Substitutions in a minibinder against a YHS domain-containing protein

The target was a YHS domain-containing protein from Pseudomonadota, possibly one domain of a longer chain.

Target sequence: MVFSRRRVLRHAFAAGLATLATAVHAAKPAVFENDGAAINGYDPVAYFTQSAPVKGNRDISYDWHGSAWLFATEQNKSMFMDNPEKYAPQYGGYCAYAVANGATAKTDPDAWTIVDDKLYLNFNTNVRATWQQDIPGNISRADANWPDVLK

Starting minibinder, 64 residues: QKEQEAIEMYEKILDEVLAEEDNDKETMELIFKLLAIFNKKYPNAPKEEVKKEFLKALEEAKAQ

Modelled complex:
């Protein structure tokens, strides 16, 4: 018997839909968080101002979209509070490649890219490399899936 | 059954399957498409059953 990747995917999908139709569950959080902080506690503003992952301070926080966002400085916190959408990562900080493929996944603070003044995060640097091979296509697919992928 | 427990379960599966440094583009796409299907199929399923089924499906697809 020969199994194709498409046959396996369709088989798993059909069985899963029947089960999911009968289950009740809450939508996933709009913001990826770990250990009580958005995006692993890394400062979203620092990606723009320092072009680097910079860990935030738990004493410098702002609650936004149901999660605590941490900052390395009070200035970065103030910048975020003035315009959160400018600095917050796209897709709630979930992996942009996962969202492009209809899933949600955690992200690695080292796996970041800024395109057209927007921050994108990925599961790890290997996934980021794959995502970067077709940035426009991956963004288009993720934009179409977001936020419905949270359901 | 808790949404956070389901999220954590799938993150552990991803950690295991994406640990391979030589995953090519086709394999990475397969992993995340399978994740999308399994997340809908098992939003609250026990960790070991979902992981076992996921790994089996992935290996079968890779063998094609």
């Amino acid at each position: 018997m020969v199994f194709s990747r498409r046959r396996v995917l369709r088989h798993a999908f059909a069985a899963g839909l029947a089960t999911l139709a009968t289950a009740v569950h809450a939508a996933k959080p709009a913001v990826f968080e770990n250990d009580g902080a958005a995006i692993n506690g890394y400062d979203p503003v620092a990606y723009f101002t320092q072009s680097a992952p910079v860990k935030g301070n738990r004493d410098i926080s702002y609650d936004w979209h149901g999660s605590a966002w941490l900052f390395a400085t009070e200035q970065n916190k103030s910048m975020f509070m003035d315009n959160p959408e400018k600095y917050a990562p796209q897709y709630g900080g979930y992996c942009a490649y996962a969202v492009a493929n209809g899933a949600t996944a955690k992200t690695d603070p080292d796996a970041w890219t800024i395109v057209d003044d927007k921050l994108y995060l990925n599961f790890n640097t290997n996934v980021r490399a794959t995502w970067q091979q077709d940035i426009p296509g991956n963004i288009s697919r993720a934009d179409a899936n977001w936020p419905d992928v949270l359901k | 059954q808790k949404e956070q427990e389901a999220i954590e379960m799938y993150e552990k599966i991803l950690d295991e399957v994406l640990a391979e440094e030589d995953n090519d583009k086709e394999t990475m796409e397969l992993i995340f498409k399978l994740l999308a299907i399994f997340n809908k199929k098992y939003p609250n399923a026990p960790k070991e059953e979902v992981k076992k089924e996921f790994l089996k499906a992935l290996e079968e697809a890779k063998a094609q």

The site centred on the target's Gly102 to Lys106 loop, Phe123 in another loop, and helical residues including Tyr97, Asn101, Val127 and Thr130. The binder's first helix lay against target Lys106 and Phe123, while its second covered the target's helical patch and Ala103. All structures and binding effects described here were predicted by computation, not measured. Each design was made from, and compared with, the best one so far, called the parent.

The first design had asparagine in place of Lys41, a second-helix residue with no stable target contact. Predicted affinity decreased. Asn41 also stayed unengaged, but the binder shifted, gaining backbone hydrogen bonds to target Asn124 and Asn126 while its Lys25 left target Thr130. Asparagine suits helices less well than lysine, which may have contributed.

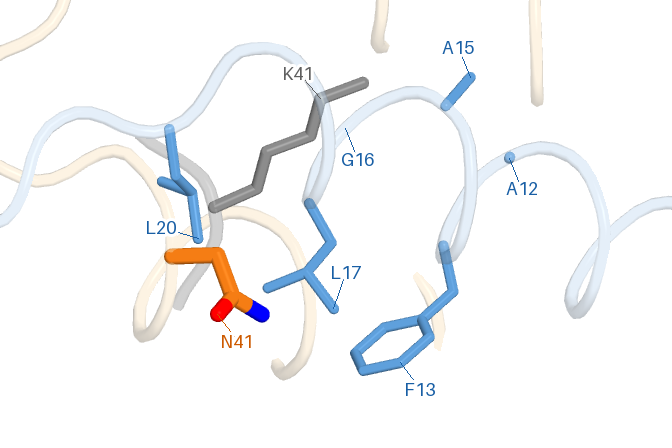
Asparagine (orange) in place of Lys41 (gray), with target residues including Phe13, Leu17 and Leu20 in blue. Dashes in these pictures mark polar contacts in a single prediction; the description keeps to bonds found in a majority of the models.

Next came valine in place of Glu11, which rested against target Lys106 from the first helix. This was predicted to impair binding severely, and no reliable complex emerged. Removing a negative charge beside the lysine was a plausible cause.

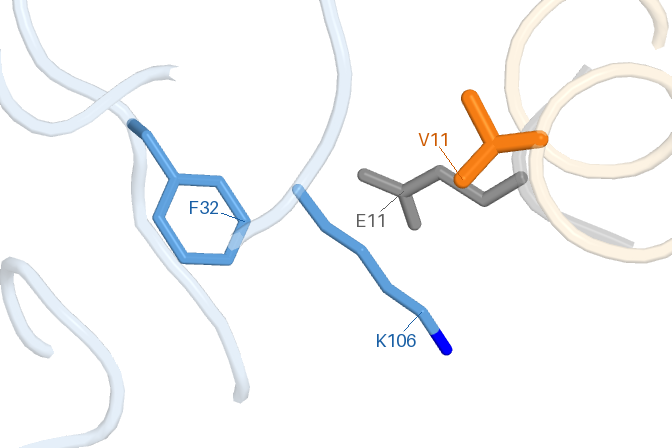
Valine in place of Glu11, overlaid on the parent's pose, with target Phe32 and Lys106.

One design combined phenylalanine in place of Glu3, valine in place of Leu18 and tyrosine in place of Pro43. The old residues had, respectively, grazed target Ala26 and Ala27, packed against target Phe123, and met target His25. Predicted affinity decreased sharply. In a shifted pose, Phe3 reached target Lys28 and Val18 stayed on target Phe123, while Tyr43 found no lasting partner. No single substitution could be blamed.

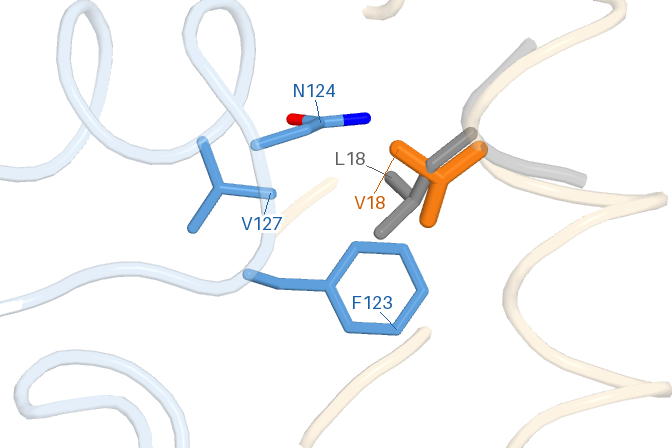
Valine in place of Leu18, with target Phe123, Asn124 and Val127.

In the second helix, tyrosine went in place of Asn39, which only brushed target Lys28. Predicted affinity increased, and this design became the parent. Tyr39 packed against target His25 and Lys28, probably because its ring spanned a gap that asparagine left open. Elsewhere, binder Leu18 gained a backbone hydrogen bond to target Asn124 and binder Gln64 met target Ser4, while binder Phe32 left target Asn101.

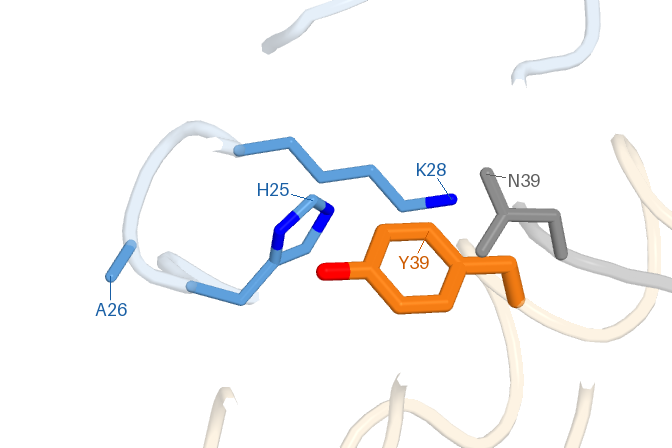
Tyrosine in place of Asn39, with target His25, Ala26 and Lys28.

Tryptophan was then tried in place of Glu21, a loop residue in faint contact with target Asn126. A large decrease in predicted affinity followed. Trp21 made no consistent contact, and although some packing appeared elsewhere, binder Leu18 lost its hydrogen bond to target Asn124. A bulky ring with no partner may have disturbed the turn between the helices.

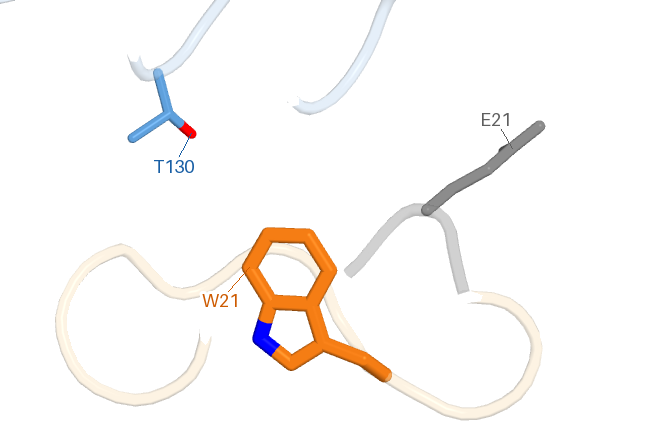
Tryptophan in place of Glu21, with target Thr130 and the parent overlaid on the new pose.

Another design put aspartate in place of Leu30, which lay against target Val8. The substitution was predicted to impair binding greatly, and the binder could not be placed with confidence. A short, charged side chain probably removed hydrophobic packing and may have destabilised the second helix.

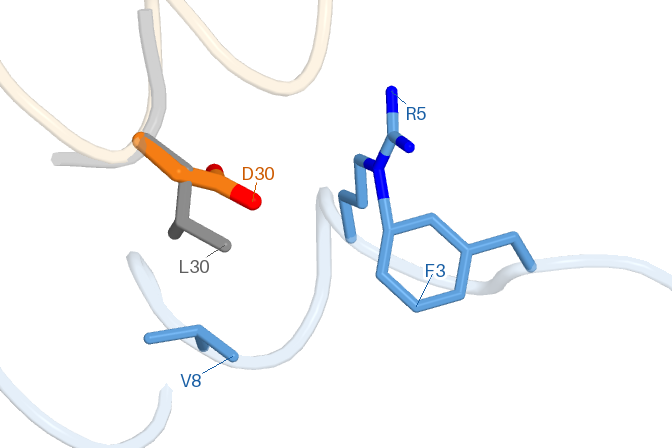
Aspartate in place of Leu30, overlaid on the parent's pose, with target Phe3, Arg5 and Val8.

Phenylalanine in place of Leu18 came with glutamine in place of Glu29 and phenylalanine in place of Leu30. Leu18 had contacted target Phe123, Asn124 and Val127, Glu29 had skimmed target Tyr97 and Asn101, and Leu30 had met target Val8. Predicted affinity decreased steeply, with no dependable pose. The rings may have been too bulky for the leucine positions, though none of the changes was tested alone.

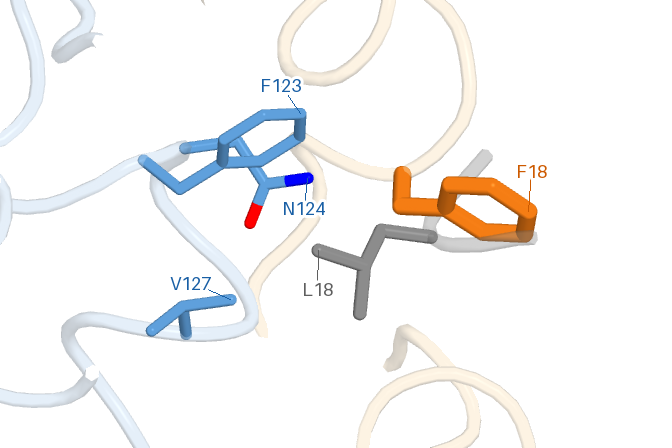
Phenylalanine in place of Leu18, overlaid on the parent's pose, with target Phe123, Asn124 and Val127.

Glutamate in place of Asp24 lengthened a loop side chain that had no regular target partner. Predicted affinity decreased greatly, and the binding pose became uncertain. Contacts did not explain this. Aspartate often caps the start of a helix, so it may have been supporting the binder's own fold.

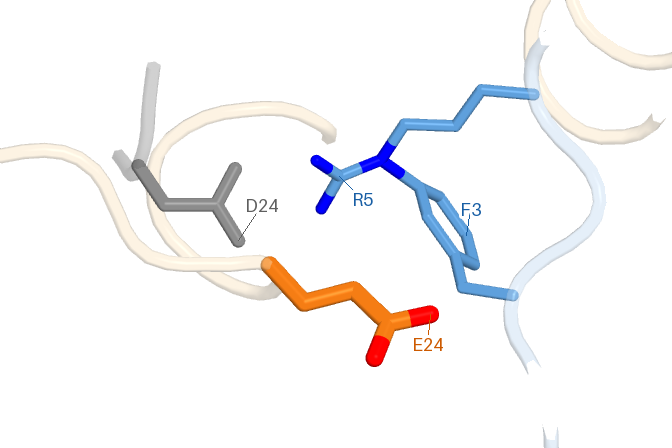
Glutamate in place of Asp24, overlaid on the parent's pose, with target Phe3 and Arg5.

At the end of the first helix, histidine went in place of Glu20, which just reached target Asn126. Predicted affinity was essentially unchanged, and the parent was kept. His20 did not engage the target, suggesting that the faint original contact mattered little.

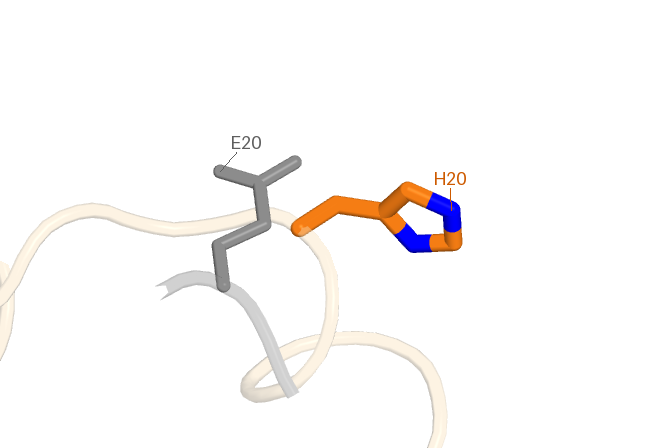
Histidine in place of Glu20, with no target residue near enough to draw.

Methionine was tried in place of Leu14, which sat against target Phe123. This was predicted to impair binding strongly, and no trustworthy pose remained. Both side chains are hydrophobic, so leucine's branched shape probably mattered, either against the target's ring or within the binder.

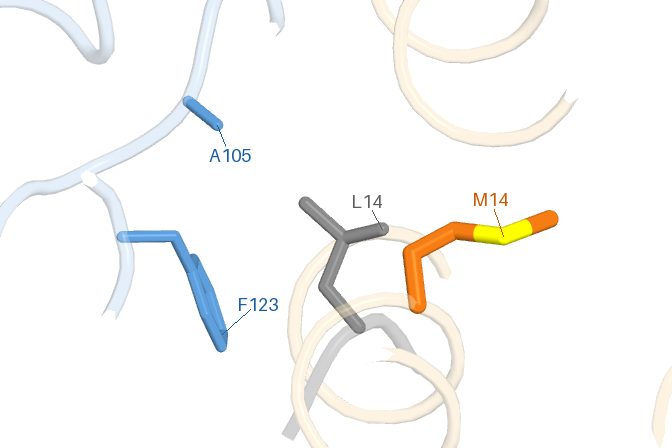
Methionine in place of Leu14, overlaid on the parent's pose, with target Ala105 and Phe123.

In the third helix, lysine in place of Glu60 reversed the charge of a residue that grazed target Val8. The substitution was predicted to improve binding and was carried forward with Tyr39. Lys60 held no stable target contact, but the binder moved, bringing its Met28 onto target Tyr97. Binder Leu18 released target Asn124 and Val127, and binder Gln64 left target Ser4. The benefit seemed indirect, perhaps through overall charge or the altered seating.

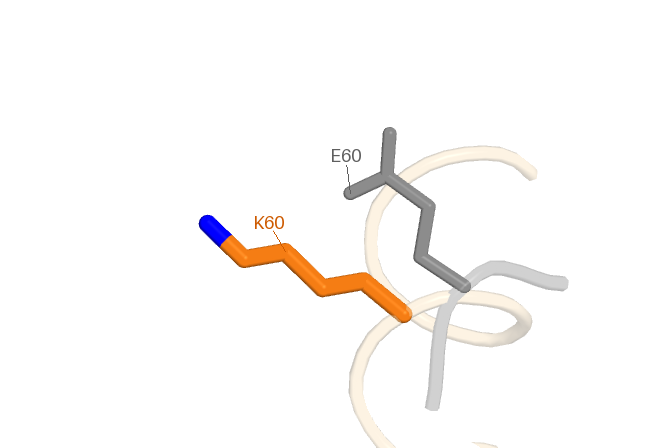
Lysine in place of Glu60, with the parent overlaid on the new pose and no target residue near enough to draw.

The next design carried phenylalanine in place of Leu14, glutamate in place of Lys33 and glycine in place of Ala36. These positions had touched target Phe123, Asn101 and Ala103, respectively. Predicted affinity decreased heavily, leaving no reliable complex. Crowding at position 14, the reversed charge, or a helix loosened by glycine could each have contributed.

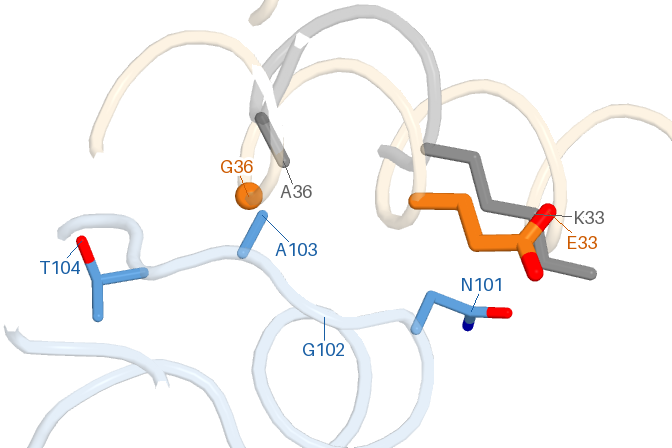
Glycine in place of Ala36 and glutamate in place of Lys33, overlaid on the parent's pose, with target Asn101 to Thr104.

Along the first helix, glutamine went in place of Ile7, aspartate in place of Glu11 and serine in place of Asp15. Ile7 had rested on target Lys28, Glu11 had packed against target Lys106, and Asp15 had formed a salt bridge with that same Lys106. Predicted affinity increased, and all three substitutions entered the parent.

In the shifted pose, Gln7 hydrogen-bonded to the backbone and side chain of target Thr104. Asp11 packed against target Ala105 and Lys106 and hydrogen-bonded to the lysine's backbone, while Ser15 lay on target Phe123. Binder Glu3 and Ala36 also picked up target Lys28 and Gly102, respectively. Loops often leave backbone groups free for polar partners, and pairing with these may have outweighed the lost salt bridge, although the credit belonged to the set.

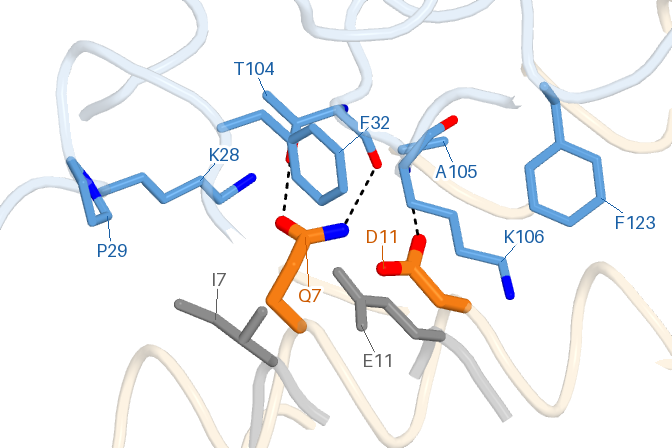
Glutamine in place of Ile7 and aspartate in place of Glu11, with target residues including Lys28, Thr104, Ala105 and Lys106.

Isoleucine was then put in place of Leu35, which packed against target Ala103. Predicted affinity stayed about level, so the parent remained. Ile35 only brushed that alanine, and the binder shifted, its Glu3 leaving target Lys28 and its Asp11 leaving target Ala105. These contacts apparently tolerated some loosening.

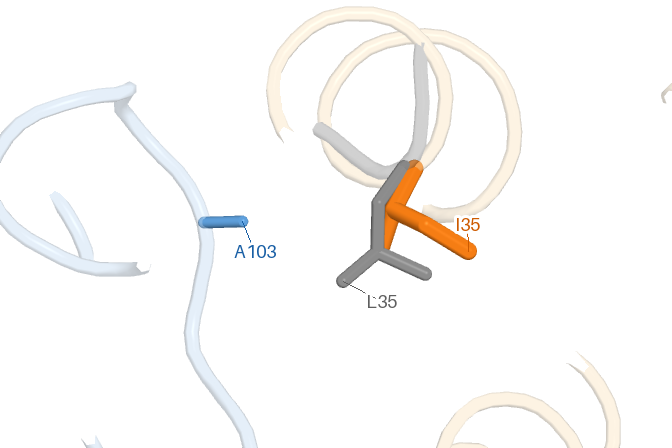
Isoleucine in place of Leu35, with target Ala103 and the parent overlaid on the new pose.

Leucine in place of Asn23 was combined with serine in place of Lys25 and tryptophan in place of Met28. Asn23 had grazed target Asn126 and Thr130, Lys25 had leaned on target Thr130, and Met28 had covered target Tyr97, Val127 and Thr130. The set was predicted to impair binding severely. Trp28 kept methionine's partners and added target Asn126, but Leu23 was unengaged and Ser25 scarcely reached target Tyr97. Binder Ser15 and Ala36 lost target Phe123 and Gly102 as the pose shifted. The large ring may have displaced the binder, but its effect was not isolated.

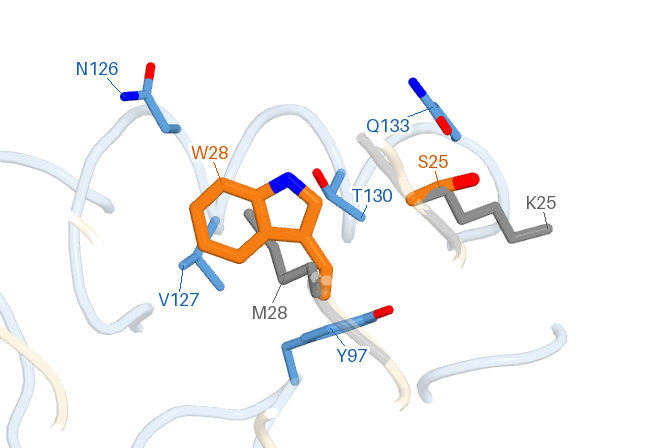
Tryptophan in place of Met28 and serine in place of Lys25, with target Tyr97, Asn126, Val127 and Thr130 and the parent overlaid on the new pose.

Asparagine went in place of Lys33, which lay against target Asn101. Predicted affinity hardly moved, and the substitution was not kept. Asn33 made only a glancing contact there, suggesting that neither lysine's length nor its positive charge was essential.

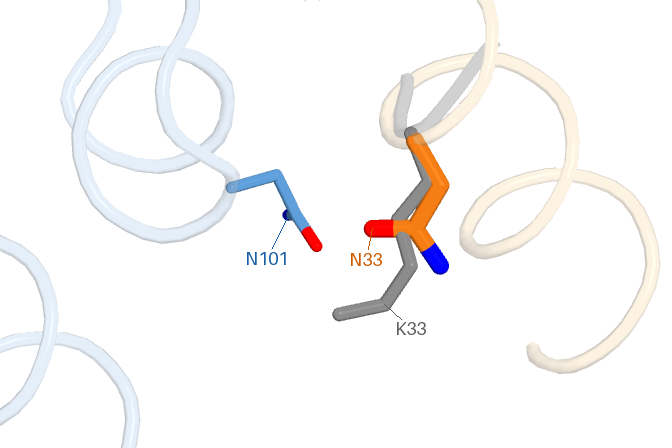
Asparagine in place of Lys33, with target Asn101.

Valine was tried in place of binder Phe32, whose ring spanned target Tyr97, Ala98, Asn101 and Val127. There was little change in predicted affinity, and the parent stood. Val32 retained all those partners but Val127. The binder shifted, gaining a backbone hydrogen bond between its Glu29 and target Tyr97 while losing some packing on target Gly102 and Ala103. Resettling may have compensated for the smaller side chain.

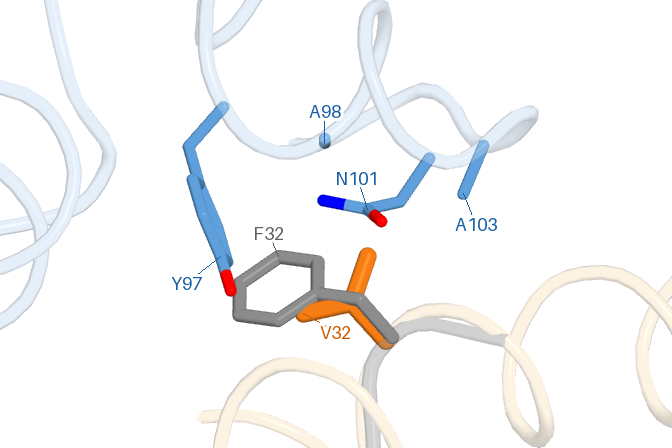
Valine in place of binder Phe32, with target Tyr97, Ala98, Asn101 and Ala103 and the parent overlaid on the new pose.

Another design had methionine in place of Gln7, glutamate in place of Ser15 and valine in place of Glu21. Gln7 had hydrogen-bonded to target Thr104, Ser15 had touched target Phe123, and Glu21 had no stable partner. Predicted affinity was about the same, and the parent was retained. Met7 packed against target Lys28, Pro29 and Tyr94, Glu15 kept target Phe123 and formed a salt bridge with target Lys106, and Val21 stayed free. These gains may have offset the lost hydrogen bonds.

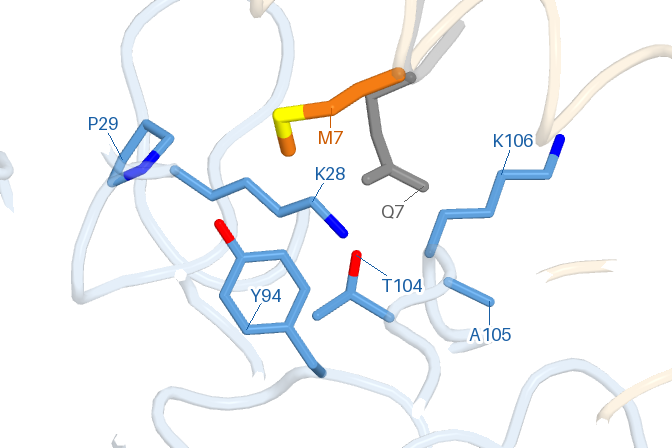
Methionine in place of Gln7, with target residues including Lys28, Pro29, Tyr94 and Thr104.

The best design overall carried Gln7, Asp11, Ser15, Tyr39 and Lys60. Its predicted affinity was far above that of the start, and its interface was modelled with confidence.

Final sequence: QKEQEAQEMYDKILSEVLAEEDNDKETMELIFKLLAIFYKKYPNAPKEEVKKEFLKALEKAKAQ

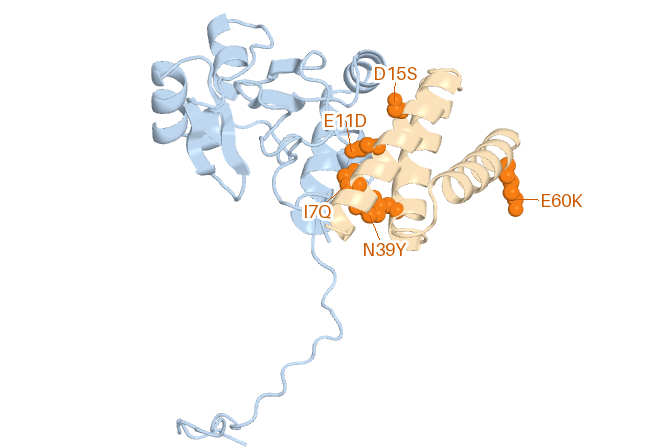
The final complex, with the target pale blue, the binder pale orange and the side chains that differ from the start as orange spheres.

The predictions favored an acidic residue at binder position 11 beside target Lys106, leucines at 14 and 18 against target Phe123, and tyrosine at 39 against target Lys28. Gln7, Asp11 and Ser15 were favored as a group, pairing polar side chains with the target's Thr104 to Lys106 loop, though hydrophobic packing at 7 with a salt bridge from 15 did about as well. The second helix contributed Met28 and a hydrophobic residue at 32 over target Tyr97, with a small Ala36 against target Gly102 and Ala103. Binder positions 32, 33 and 35 accepted valine, asparagine and isoleucine, respectively, and lysine was preferred to glutamate at 60 without a steady contact.

The predictions argued against valine at binder position 11, methionine at 14 and aspartate at 30, and against the combinations that put large rings at 14, 18 or 28. They also disfavored tryptophan at 21, glutamate at 24 and asparagine at 41, so having little contact with the target did not make a position safe to change.